The target was a DUF2513 domain-containing protein from Planktomarina, or possibly one domain of it.

Target sequence: MKSDDDFIRQLLLECEQSDDIHLVARLRLNPSNDELKRYHHIKLLSDAGYFTPVGKHVYRMTNQGYDYLEAIKNETVWAKTKEEVTKLGGATVDMIKDIAVALIKREFAEKLGISL

Starting antibody Fv, numbered sequentially along each of its heavy and light chains: VH: EVKLHQSGAELVNPGASVKISCKAPGYLKTYGFMEWVKQRPGHGLEWIGEINPSDGKANYNEKFKDKATFTADTSSNTAYMQLSSLTSDDSAVYYCAKIWLAYWGQGTTVTVSS VL: DIELTQSPSSMYASLGERVTITCKASQDIDDSVNWFQQKPGKSPKTLIYHANLLKDGVPSRFSGSGSGQDYSLIISSLEFEDMGIYYCLQDFSNPFTFGGGTKLELK

This is the structural model for those sequences.
Amino acid sequence: MKSDDDFIRQLLLECEQSDDIHLVARLRLNPSNDELKRYHHIKLLSDAGYFTPVGKHVYRMTNQGYDYLEAIKNETVWAKTKEEVTKLGGATVDMIKDIAVALIKREFAEKLGISL
Amino acid sequence: EVKLHQSGAELVNPGASVKISCKAPGYLKTYGFMEWVKQRPGHGLEWIGEINPSDGKANYNEKFKDKATFTADTSSNTAYMQLSSLTSDDSAVYYCAKIWLAYWGQGTTVTVSS
Amino acid sequence: DIELTQSPSSMYASLGERVTITCKASQDIDDSVNWFQQKPGKSPKTLIYHANLLKDGVPSRFSGSGSGQDYSLIISSLEFEDMGIYYCLQDFSNPFTFGGGTKLELK
């Protein structure tokens, strides 16, 4: 199952807004495709270091996960980041973060009238 | 405190229908199904079924398959349960829940008059 | 259907007492058990989800334990406000099913 960058962003936003730090990634018997998608994406984010296991089927978001969310949280930055990822034909989560950070830095440099 | 908000109490005639709403916060899009539960004194708690608001797919407890119909409005994050052909056995408190997230609605009392 | 056998069906306990309520499933449910409290005329309030995760805002005297088929809700030191009916619920397999409830009363 390939990653869905919009789904990942939404999942991280929901984790930040939650009162509970625990994220359960458990499958019931005969899971739906949406349940499988969520389960798979939590596992991928754990492999990437954005979540860490804290119990059986239980995760929390790491500092790296929060840092990623901060880079992509803004709607305008996210839209531009997706445009650049599409031009590249796709990107890893780490590459998406780097693109988003670069876009933020370029906008800042343009406002100050300096060349990067 | 209450994350799920249900529509108000209903007093209805036998044979009528009623539609109960349950609104969730818009930020809970990735957490799947809305569950529906019936509670009557002497009958405990019964799971009626569930709906996935994102695609409108529902799973019904076979016991309620001819009684309840679930719908959802994705744009408003609201799930609905319609109860049809009401009888006195349908007089109960009805809850919506996101059991996975441990949230319960405040309940909707349905009273079927004699 | 997965049956949940909840024990006891009712009990009396004193303030400060350790209370244990059990829920036995007819098959392995992979920690897919929830515990909730219901007071008369009120909606259910989740205490524990995923067998042992304490819901935010629930007092730390509540805990959950168990695995496989055997699960428990524990109140380490009973308080006056803990009176009510306690239920377990499995969310592993459709149809979801509830335990029969445990009415907890103070001596």
């Amino acid at each position: 199952m390939k990653s869905d960058d919009d789904f990942i962003r939404q999942l991280l936003l929901e984790c930040e807004q939650s009162d509970d730090i625990h994220l359960v990634a458990r499958l019931r018997l005969n899971p739906s495709n949406d349940e499988l998608k969520r389960y798979h994406h939590i596992k991928l984010l754990s492999d990437a270091g954005y979540f860490t296991p804290v119990g059986k089927h239980v995760y929390r978001m790491t500092n790296q996960g929060y840092d990623y969310l901060e880079a992509i949280k803004n709607e305008t930055v996210w839209a531009k980041t997706k445009e650049e990822v599409t031009k590249l034909g796709g990107a890893t989560v780490d590459m998406i973060k780097d693109i988003a950070v670069a876009l933020i830095k370029r906008e800042f440099a343009e406002k100050l009238g300096i060349s990067l | 405190e209450v994350k799920l908000h249900q529509s108000g109490a209903e007093l209805v005639n036998p044979g009528a229908s009623v539609k109960i709403s349950c609104k969730a916060p818009g930020y809970l899009k990735t957490y799947g199904f809305m569950e529906w539960v019936k509670q009557r004194p002497g009958h405990g708690l019964e799971w009626i079924g569930e709906i996935n608001p994102s695609d409108g797919k529902a799973n019904y407890n076979e016991k309620f398959k001819d009684k309840a119909t679930f719908t959802a409005d994705t744009s408003s994050n609201t799930a609905y349960m319609q109860l049809s052909s009401l009888t006195s056995d349908d007089s109960a408190v009805y809850y919506c829940a996101k059991i996975w997230l441990a949230y319960w609605g405040q309940g909707t009392t349905v009273t079927v008059s004699s | 259907d997965i049956e949940l056998t909840q024990s006891p069906s009712s009990m009396y306990a004193s303030l400060g007492e350790r209370v244990t309520i059990t829920c036995k499933a007819s098959q392995d449910i992979d920690d897919s058990v929830n515990w909730f409290q219901q007071k008369p005329g009120k909606s259910p309030k989740t205490l524990i989800y995923h067998a042992n995760l304490l819901k935010d805002g629930v007092p730390s005297r509540f805990s959950g334990s168990g695995s496989g088929q055997d699960y428990s809700l524990i109140i380490s030191s009973l308080e006056f406000e803990d009176m009510g009916i306690y239920y377990c619920l499995q969310d592993f397999s459709n149809p979801f099913t509830f335990g029969g409830g445990t009415k907890l009363e103070l001596k």

All structures and changes in binding were predicted by computation, and none was confirmed by measurement.

The first candidate combined heavy Tyr31 to Phe with light Asp56 to Arg, and its predicted affinity was essentially unaltered. In CDR-H1, the tyrosine had rested against target Arg38, whereas phenylalanine lay against target Leu11, Glu14 and Leu23. The new arginine in CDR-L2 kept the contact with target Asp19 and removed a pairing of like charges, but formed no salt bridge. The starting design remained the parent sequence.

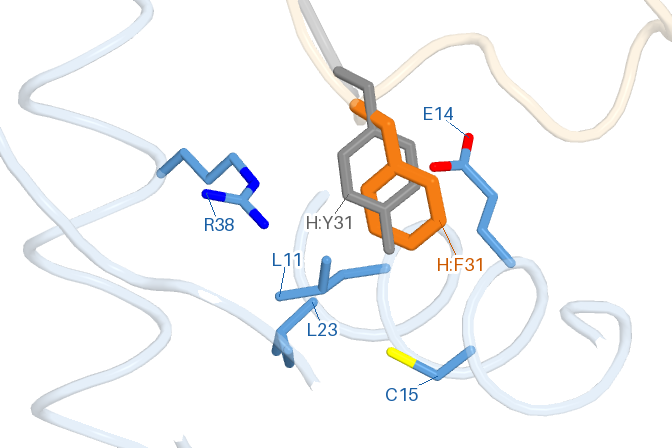
Heavy Tyr31 to Phe near target Leu11, Glu14, Leu23 and Arg38, with the old side chain gray, the new one orange and target residues blue. Here and below, any dashes link polar atoms that lie close in one sampled model; the text counts only contacts that most of the models share.

For heavy Tyr27 to Val with light Asp31 to Phe, the model indicated much the same binding. Valine scarcely reached target Gln17, on which the tyrosine had leaned, and nearby heavy Lys29 and Thr30 lost some contacts. The phenylalanine in CDR-L1 settled against target Lys56, perhaps compensating. Neither mutation was kept.

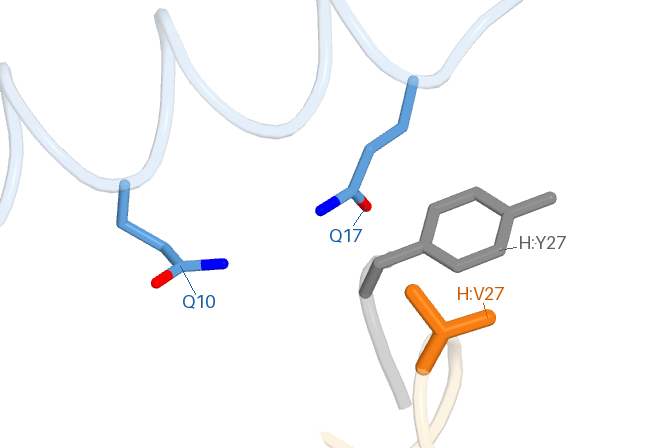
Heavy Tyr27 to Val beside target Gln10 and Gln17.

With heavy Thr30 to Ala, heavy Ser54 to Asn, light Asp91 to Gly and light Asn94 to Leu, the target was predicted to be held about equally tightly. Thr30 had touched target Phe7, Gln10, Leu11 and Glu14, hydrogen bonding to the last through both backbone and side chain; alanine merely rested on Glu14. The other mutations removed, respectively, a hydrogen bond to target Asp34, a salt bridge to target Arg26 and a hydrogen bond to target Arg28. The contacts did not explain this tolerance, and the parent sequence stood.

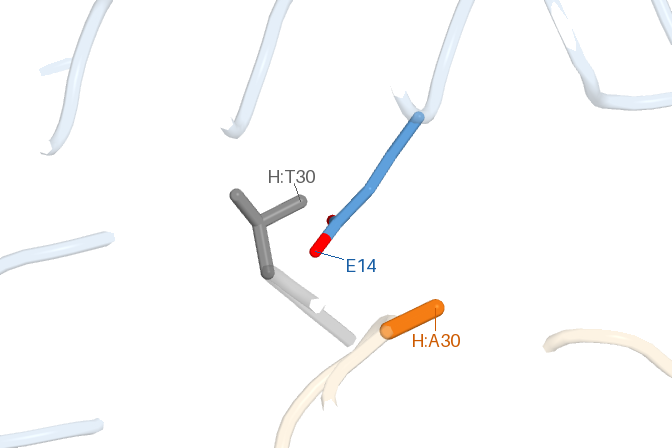
Heavy Thr30 to Ala at target Glu14, with the old binder laid onto the new pose.

Computed affinity after heavy Trp100 to Thr and light Leu53 to Ile was effectively unchanged. Threonine gave up the contact that the CDR-H3 tryptophan had made with target Arg26. In CDR-L2, isoleucine covered target His22 and Val58 as leucine had, consistent with their similar size and nonpolar character. The pair was not retained.

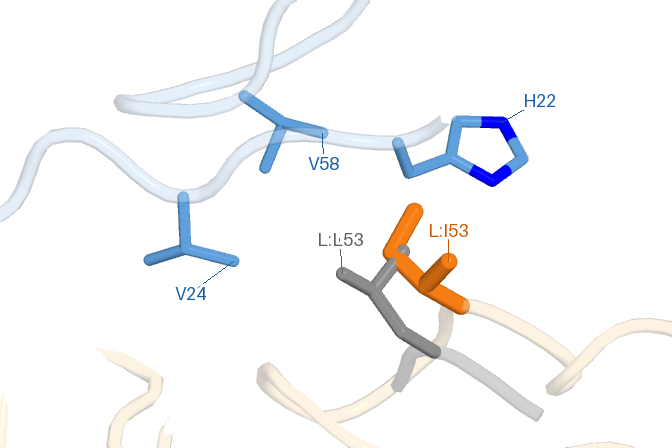
Light Leu53 to Ile near target His22, Val24 and Val58.

Heavy Tyr27 to Thr, heavy Leu28 to Met, heavy Tyr31 to Leu and light Leu53 to Thr together left predicted affinity severely compromised. The complex could not be modelled reliably. The two tyrosines had met target Gln17 and Arg38, Leu28 had grazed target Glu14, and Leu53 had covered target His22 and Val58. Losing so much aromatic and nonpolar surface was a plausible cause, and the candidate was dropped.

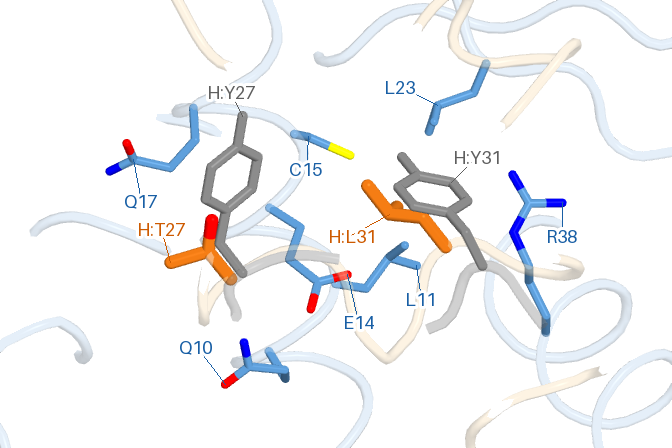
Heavy Tyr27 to Thr and Tyr31 to Leu near target Gln10, Glu14, Gln17 and Arg38.

The model's verdict on heavy Tyr27 to Thr with light Ser32 to Asp was greatly impaired binding. Again no dependable pose emerged, and the parent sequence stayed. The recurring Thr27 fell under suspicion, although the similarly shaped valine had been tolerated. Alternatively, replacing the serine that hydrogen bonded to target Arg26 may have crowded negative charge near light Asp91, which already paired with that arginine.

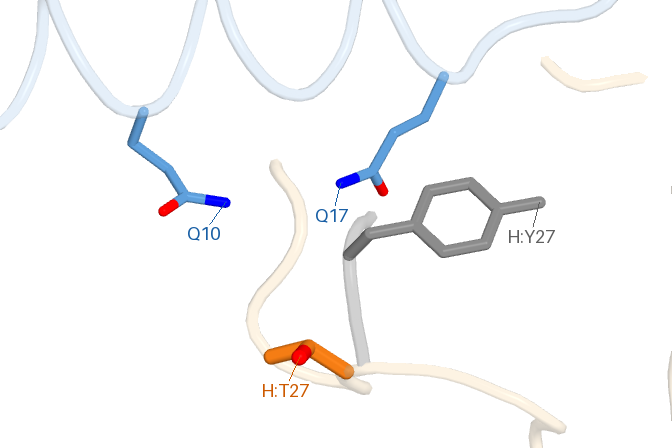
Heavy Tyr27 to Thr near target Gln10 and Gln17, with the variant laid onto the earlier design's pose.

Given heavy Tyr27 to Gln and light Asn94 to Tyr, the Fv was expected to hold the target more weakly. The new CDR-L3 tyrosine preserved the hydrogen bond to target Arg28, but glutamine hardly met target Gln17. The pose shifted, and heavy Lys29 and Thr30 both lost their backbone hydrogen bonds to target Glu14. A nonpolar residue at heavy 27 may have helped seat CDR-H1. Both mutations were discarded.

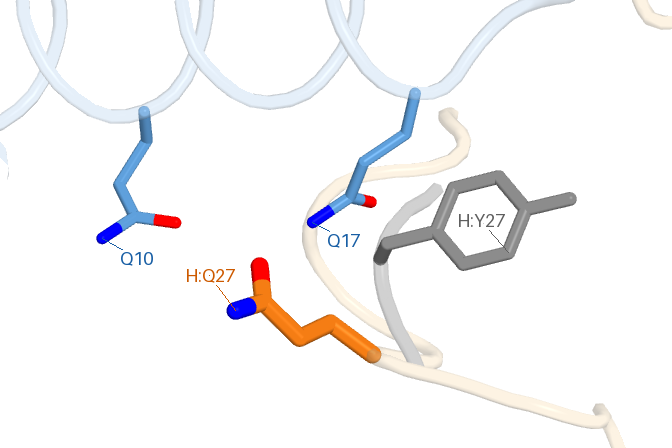
Heavy Tyr27 to Gln beside target Gln10 and Gln17.

Predicted affinity after heavy Pro53 to Leu, light Ser32 to Ala, light Phe92 to Leu and light Ser93 to Gly was improved. Alanine lay against target Arg26 in place of the serine's hydrogen bond. Leu92 lost the ring's contact with target Arg28 but still touched target Leu29 and kept their backbone hydrogen bond. Gly93 only brushed Leu29, light Asn94 released Arg28, and heavy 53 made no lasting contact before or after. Since contacts were mostly lost, a better loop conformation was one possible explanation. All four mutations entered the parent sequence.

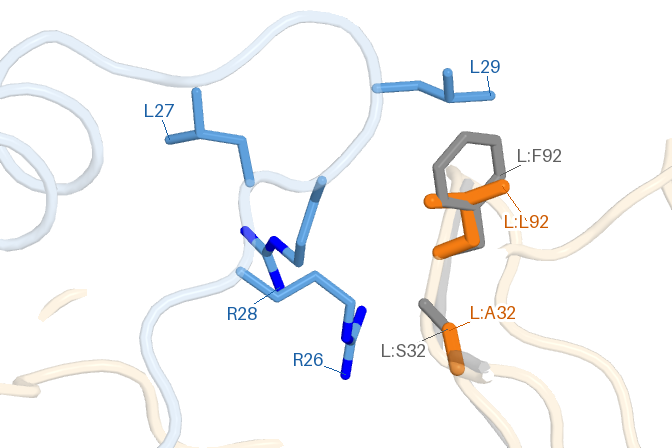
Light Phe92 to Leu and Ser32 to Ala beside target Arg26, Leu27, Arg28 and Leu29.

For light Asp30 to Tyr with light Tyr49 to Pro, affinity was computed to be badly compromised. Asp30 had formed a salt bridge with target Lys56 and a hydrogen bond with target His57, while framework Tyr49 had hydrogen bonded to target Asp20 and covered target Val24. Neither replacement engaged the target steadily, and proline may also have distorted the framework. Light Asp31 took over the salt bridge, evidently without making up the loss, and the candidate was set aside.

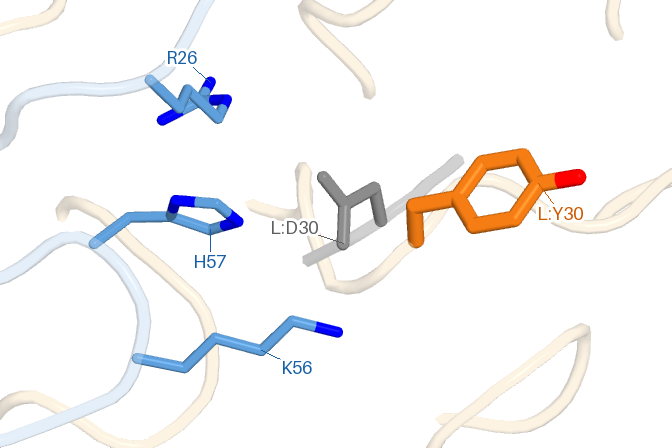
Light Asp30 to Tyr near target Arg26, Lys56 and His57.

Modelling heavy Tyr31 to Val with heavy Glu50 to Arg gave strongly impaired binding. Glu50 in CDR-H2 had formed a salt bridge with target Arg28. Its replacement put two positive charges together, a likely penalty despite a new bridge to target Glu35. Valine left target Arg38 for the patch of Phe7, Gln10, Leu11 and Glu14, where heavy Lys29 and Thr30 lost contacts. The parent sequence was retained.

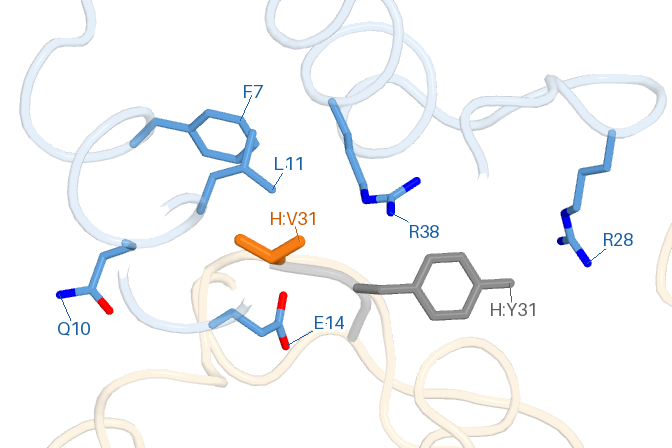
Heavy Tyr31 to Val among target Phe7, Gln10, Leu11, Glu14, Arg28 and Arg38.

With heavy Glu50 to Trp and light Asp31 to Gln, the predicted hold on the target was weaker. Tryptophan lay against target Arg28, and heavy Tyr31 gained a hydrogen bond to it, but these apparently did not replace charge pairing. Glutamine lost the aspartate's marginal contact with target Lys56, and neighboring light Asp30 lost its bond to target His57. Neither mutation went forward.

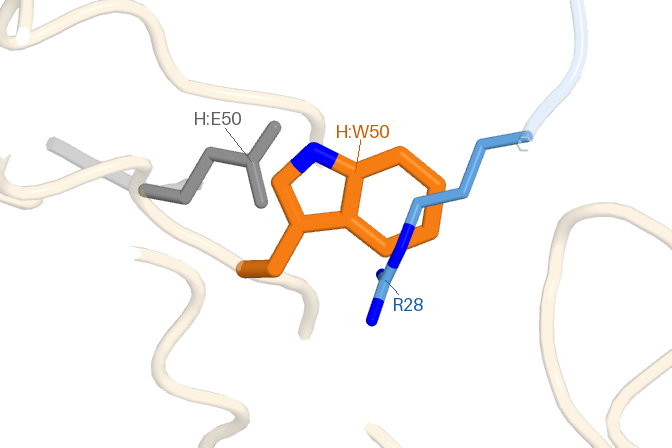
Heavy Glu50 to Trp beside target Arg28.

Modelled affinity after heavy Tyr27 to Leu, light Ala32 to Thr, light Leu53 to Tyr and light Asp56 to Ser was about the same. Leucine only skimmed target Gln10, Glu14 and Gln17, while threonine and tyrosine preserved the contacts with target Arg26 and with His22 and Val58, respectively. Serine exchanged charge repulsion at target Asp19 for a hydrogen bond to its backbone, but light His50 lost its hydrogen bond to Arg26. The changes may have cancelled, and none was kept.

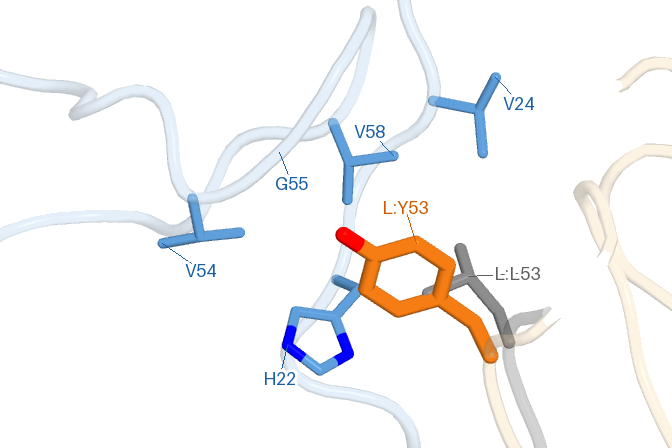
Light Leu53 to Tyr near target His22, Val24 and Val58.

Heavy Tyr31 to Arg with light Leu92 to Tyr left predicted affinity largely unaltered. The arginine brought a like charge near target Arg38 at no evident net cost. Tyrosine restored an aromatic contact with target Arg28 and kept the hydrogen bond to target Leu29, which joined two backbones and so needed no particular side chain. The parent sequence did not change.

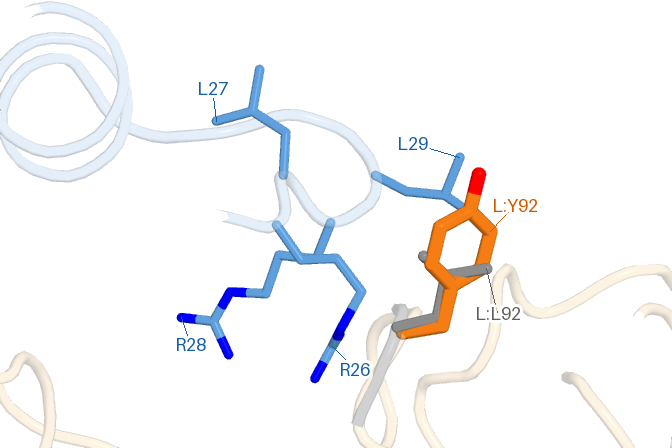
Light Leu92 to Tyr beside target Arg26, Leu27, Arg28 and Leu29.

For heavy Thr30 to Leu, heavy Glu50 to Tyr, heavy Asp55 to Asn and light Asp30 to Asn, the model reported severely impaired binding. No credible pose was found. The candidate removed the carboxylates that had paired with target Arg28 and Lys56, along with the threonine hydroxyl that had bonded to target Glu14. These losses probably outweighed any relief of repulsion between heavy Asp55 and target Asp34, and the set was rejected.

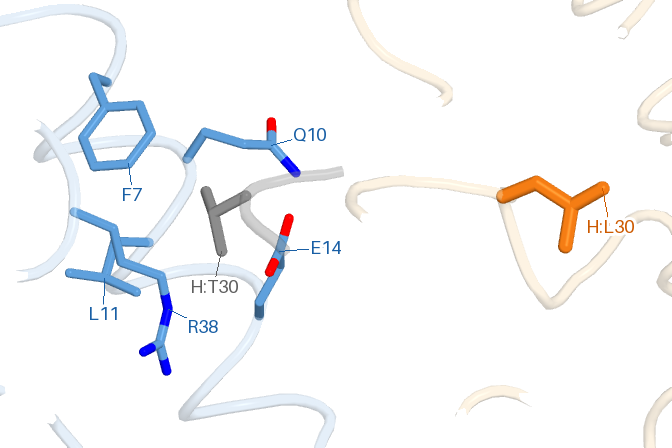
Heavy Thr30 to Leu near target Phe7, Gln10, Leu11 and Glu14, with the variant laid onto the earlier design's pose.

With heavy Ser54 to Asn and light Asn94 to Leu, the target was predicted to be held more tightly. By now Ser54 only grazed target Asp34, as did its replacement, and Leu94 just reached target Arg28 where asparagine had no stable contact. These small differences did not explain the gain. Both mutations had appeared in the third candidate, where other losses or the different parent sequence may have masked their effect. This time both were carried forward.

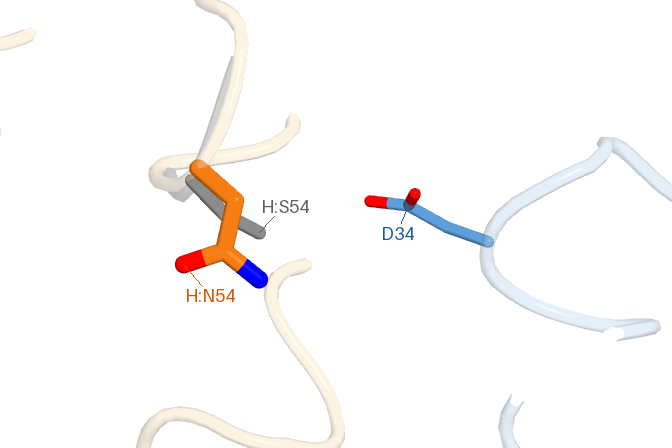
Heavy Ser54 to Asn beside target Asp34.

Computed affinity after heavy Thr30 to Asp and heavy Phe33 to Glu was reduced. Aspartate lost the threonine's hydrogen bonds and kept only a faint contact with target Phe7, plausibly because target Glu14 repelled it. Heavy Tyr27 and Lys29 lost contacts too. Glutamate gained a salt bridge to target Arg28 and a hydrogen bond to target Ser32, but faced the like charge of target Glu35, against which phenylalanine had rested. The pair was not adopted.

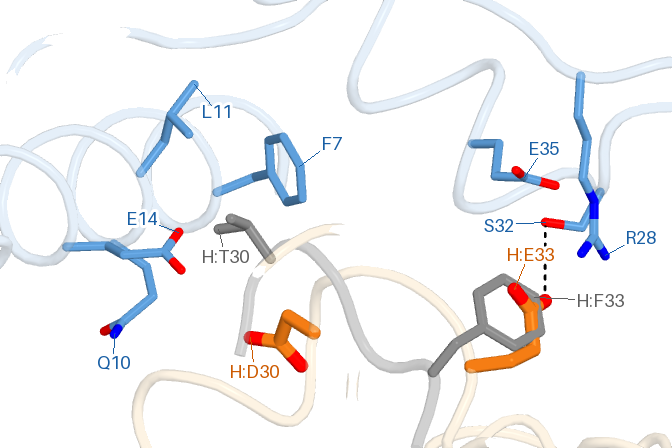
Heavy Thr30 to Asp and Phe33 to Glu near target Phe7, Glu14, Arg28, Ser32 and Glu35.

For heavy Gly32 to Pro with heavy Leu101 to Pro, predicted affinity was improved. Neither original residue had touched the target steadily, and of the prolines only Pro32 brushed it, at Asp34. Heavy Trp100 moved from target Arg26 to Leu23, light His50 gained contact with Arg26, and light Lys55 formed a salt bridge with target Asp20 as light Tyr49 lost its hydrogen bond there. Proline restricts the backbone, so the pair may have fixed CDR-H1 and CDR-H3 in favorable shapes. Both joined the parent sequence.

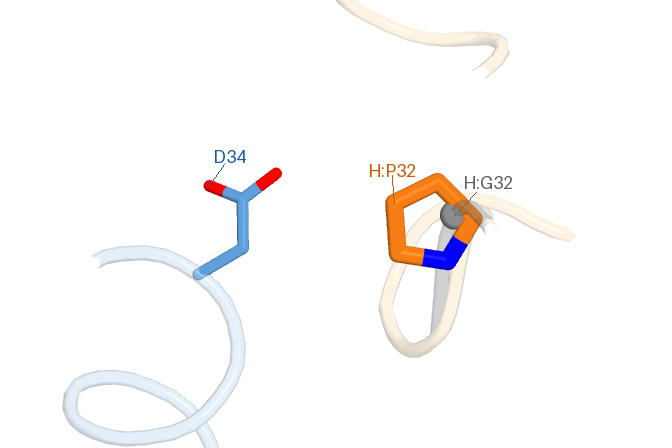
Heavy Gly32 to Pro beside target Asp34.

This candidate was the best overall, with a confidently modelled interface and far better predicted binding than the start. It carried heavy Pro32, Leu53, Asn54 and Pro101, and light Ala32, Leu92, Gly93 and Leu94.

Final sequence: VH: EVKLHQSGAELVNPGASVKISCKAPGYLKTYPFMEWVKQRPGHGLEWIGEINLNDGKANYNEKFKDKATFTADTSSNTAYMQLSSLTSDDSAVYYCAKIWPAYWGQGTTVTVSS VL: DIELTQSPSSMYASLGERVTITCKASQDIDDAVNWFQQKPGKSPKTLIYHANLLKDGVPSRFSGSGSGQDYSLIISSLEFEDMGIYYCLQDLGLPFTFGGGTKLELK

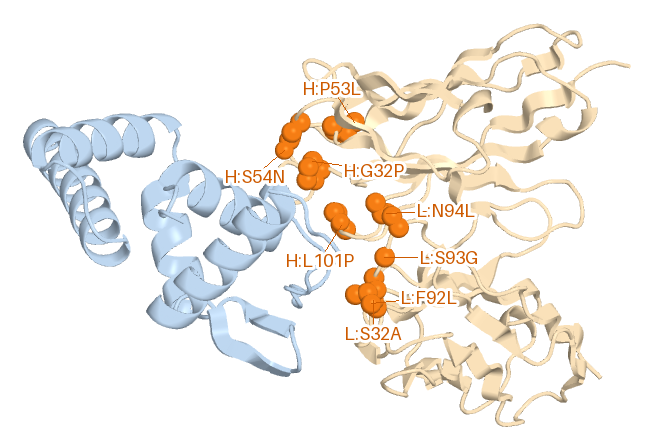
The final complex, with the target pale blue, the binder pale orange and side chains that differ from the start as orange spheres.

Because mutations always came in groups, preferences at single positions remained inferences. The predictions favored carboxylates at heavy 50 and light 30, facing target Arg28 and Lys56; every candidate that replaced either fared worse. They also favored a small, uncharged residue at heavy 30, where threonine bonded to target Glu14, a nonpolar or aromatic one at heavy 27, and an aromatic or long one at heavy 31. Target Arg26 was enclosed by light His50, Asp91 and a small neutral residue at light 32, although Asp91 was once removed without net cost. Light Tyr49 and a bulky, largely nonpolar residue at light 53 covered target His22, Val24 and Val58, while the backbone of light 92 held target Leu29.

The predictions argued against acids at heavy 30 or light 32, threonine or glutamine at heavy 27, valine or leucine at heavy 31, and proline at light 49. They favored keeping the charge pairs and the CDR-H1 hydrogen bonds intact while adjusting loop residues at the margins of the interface.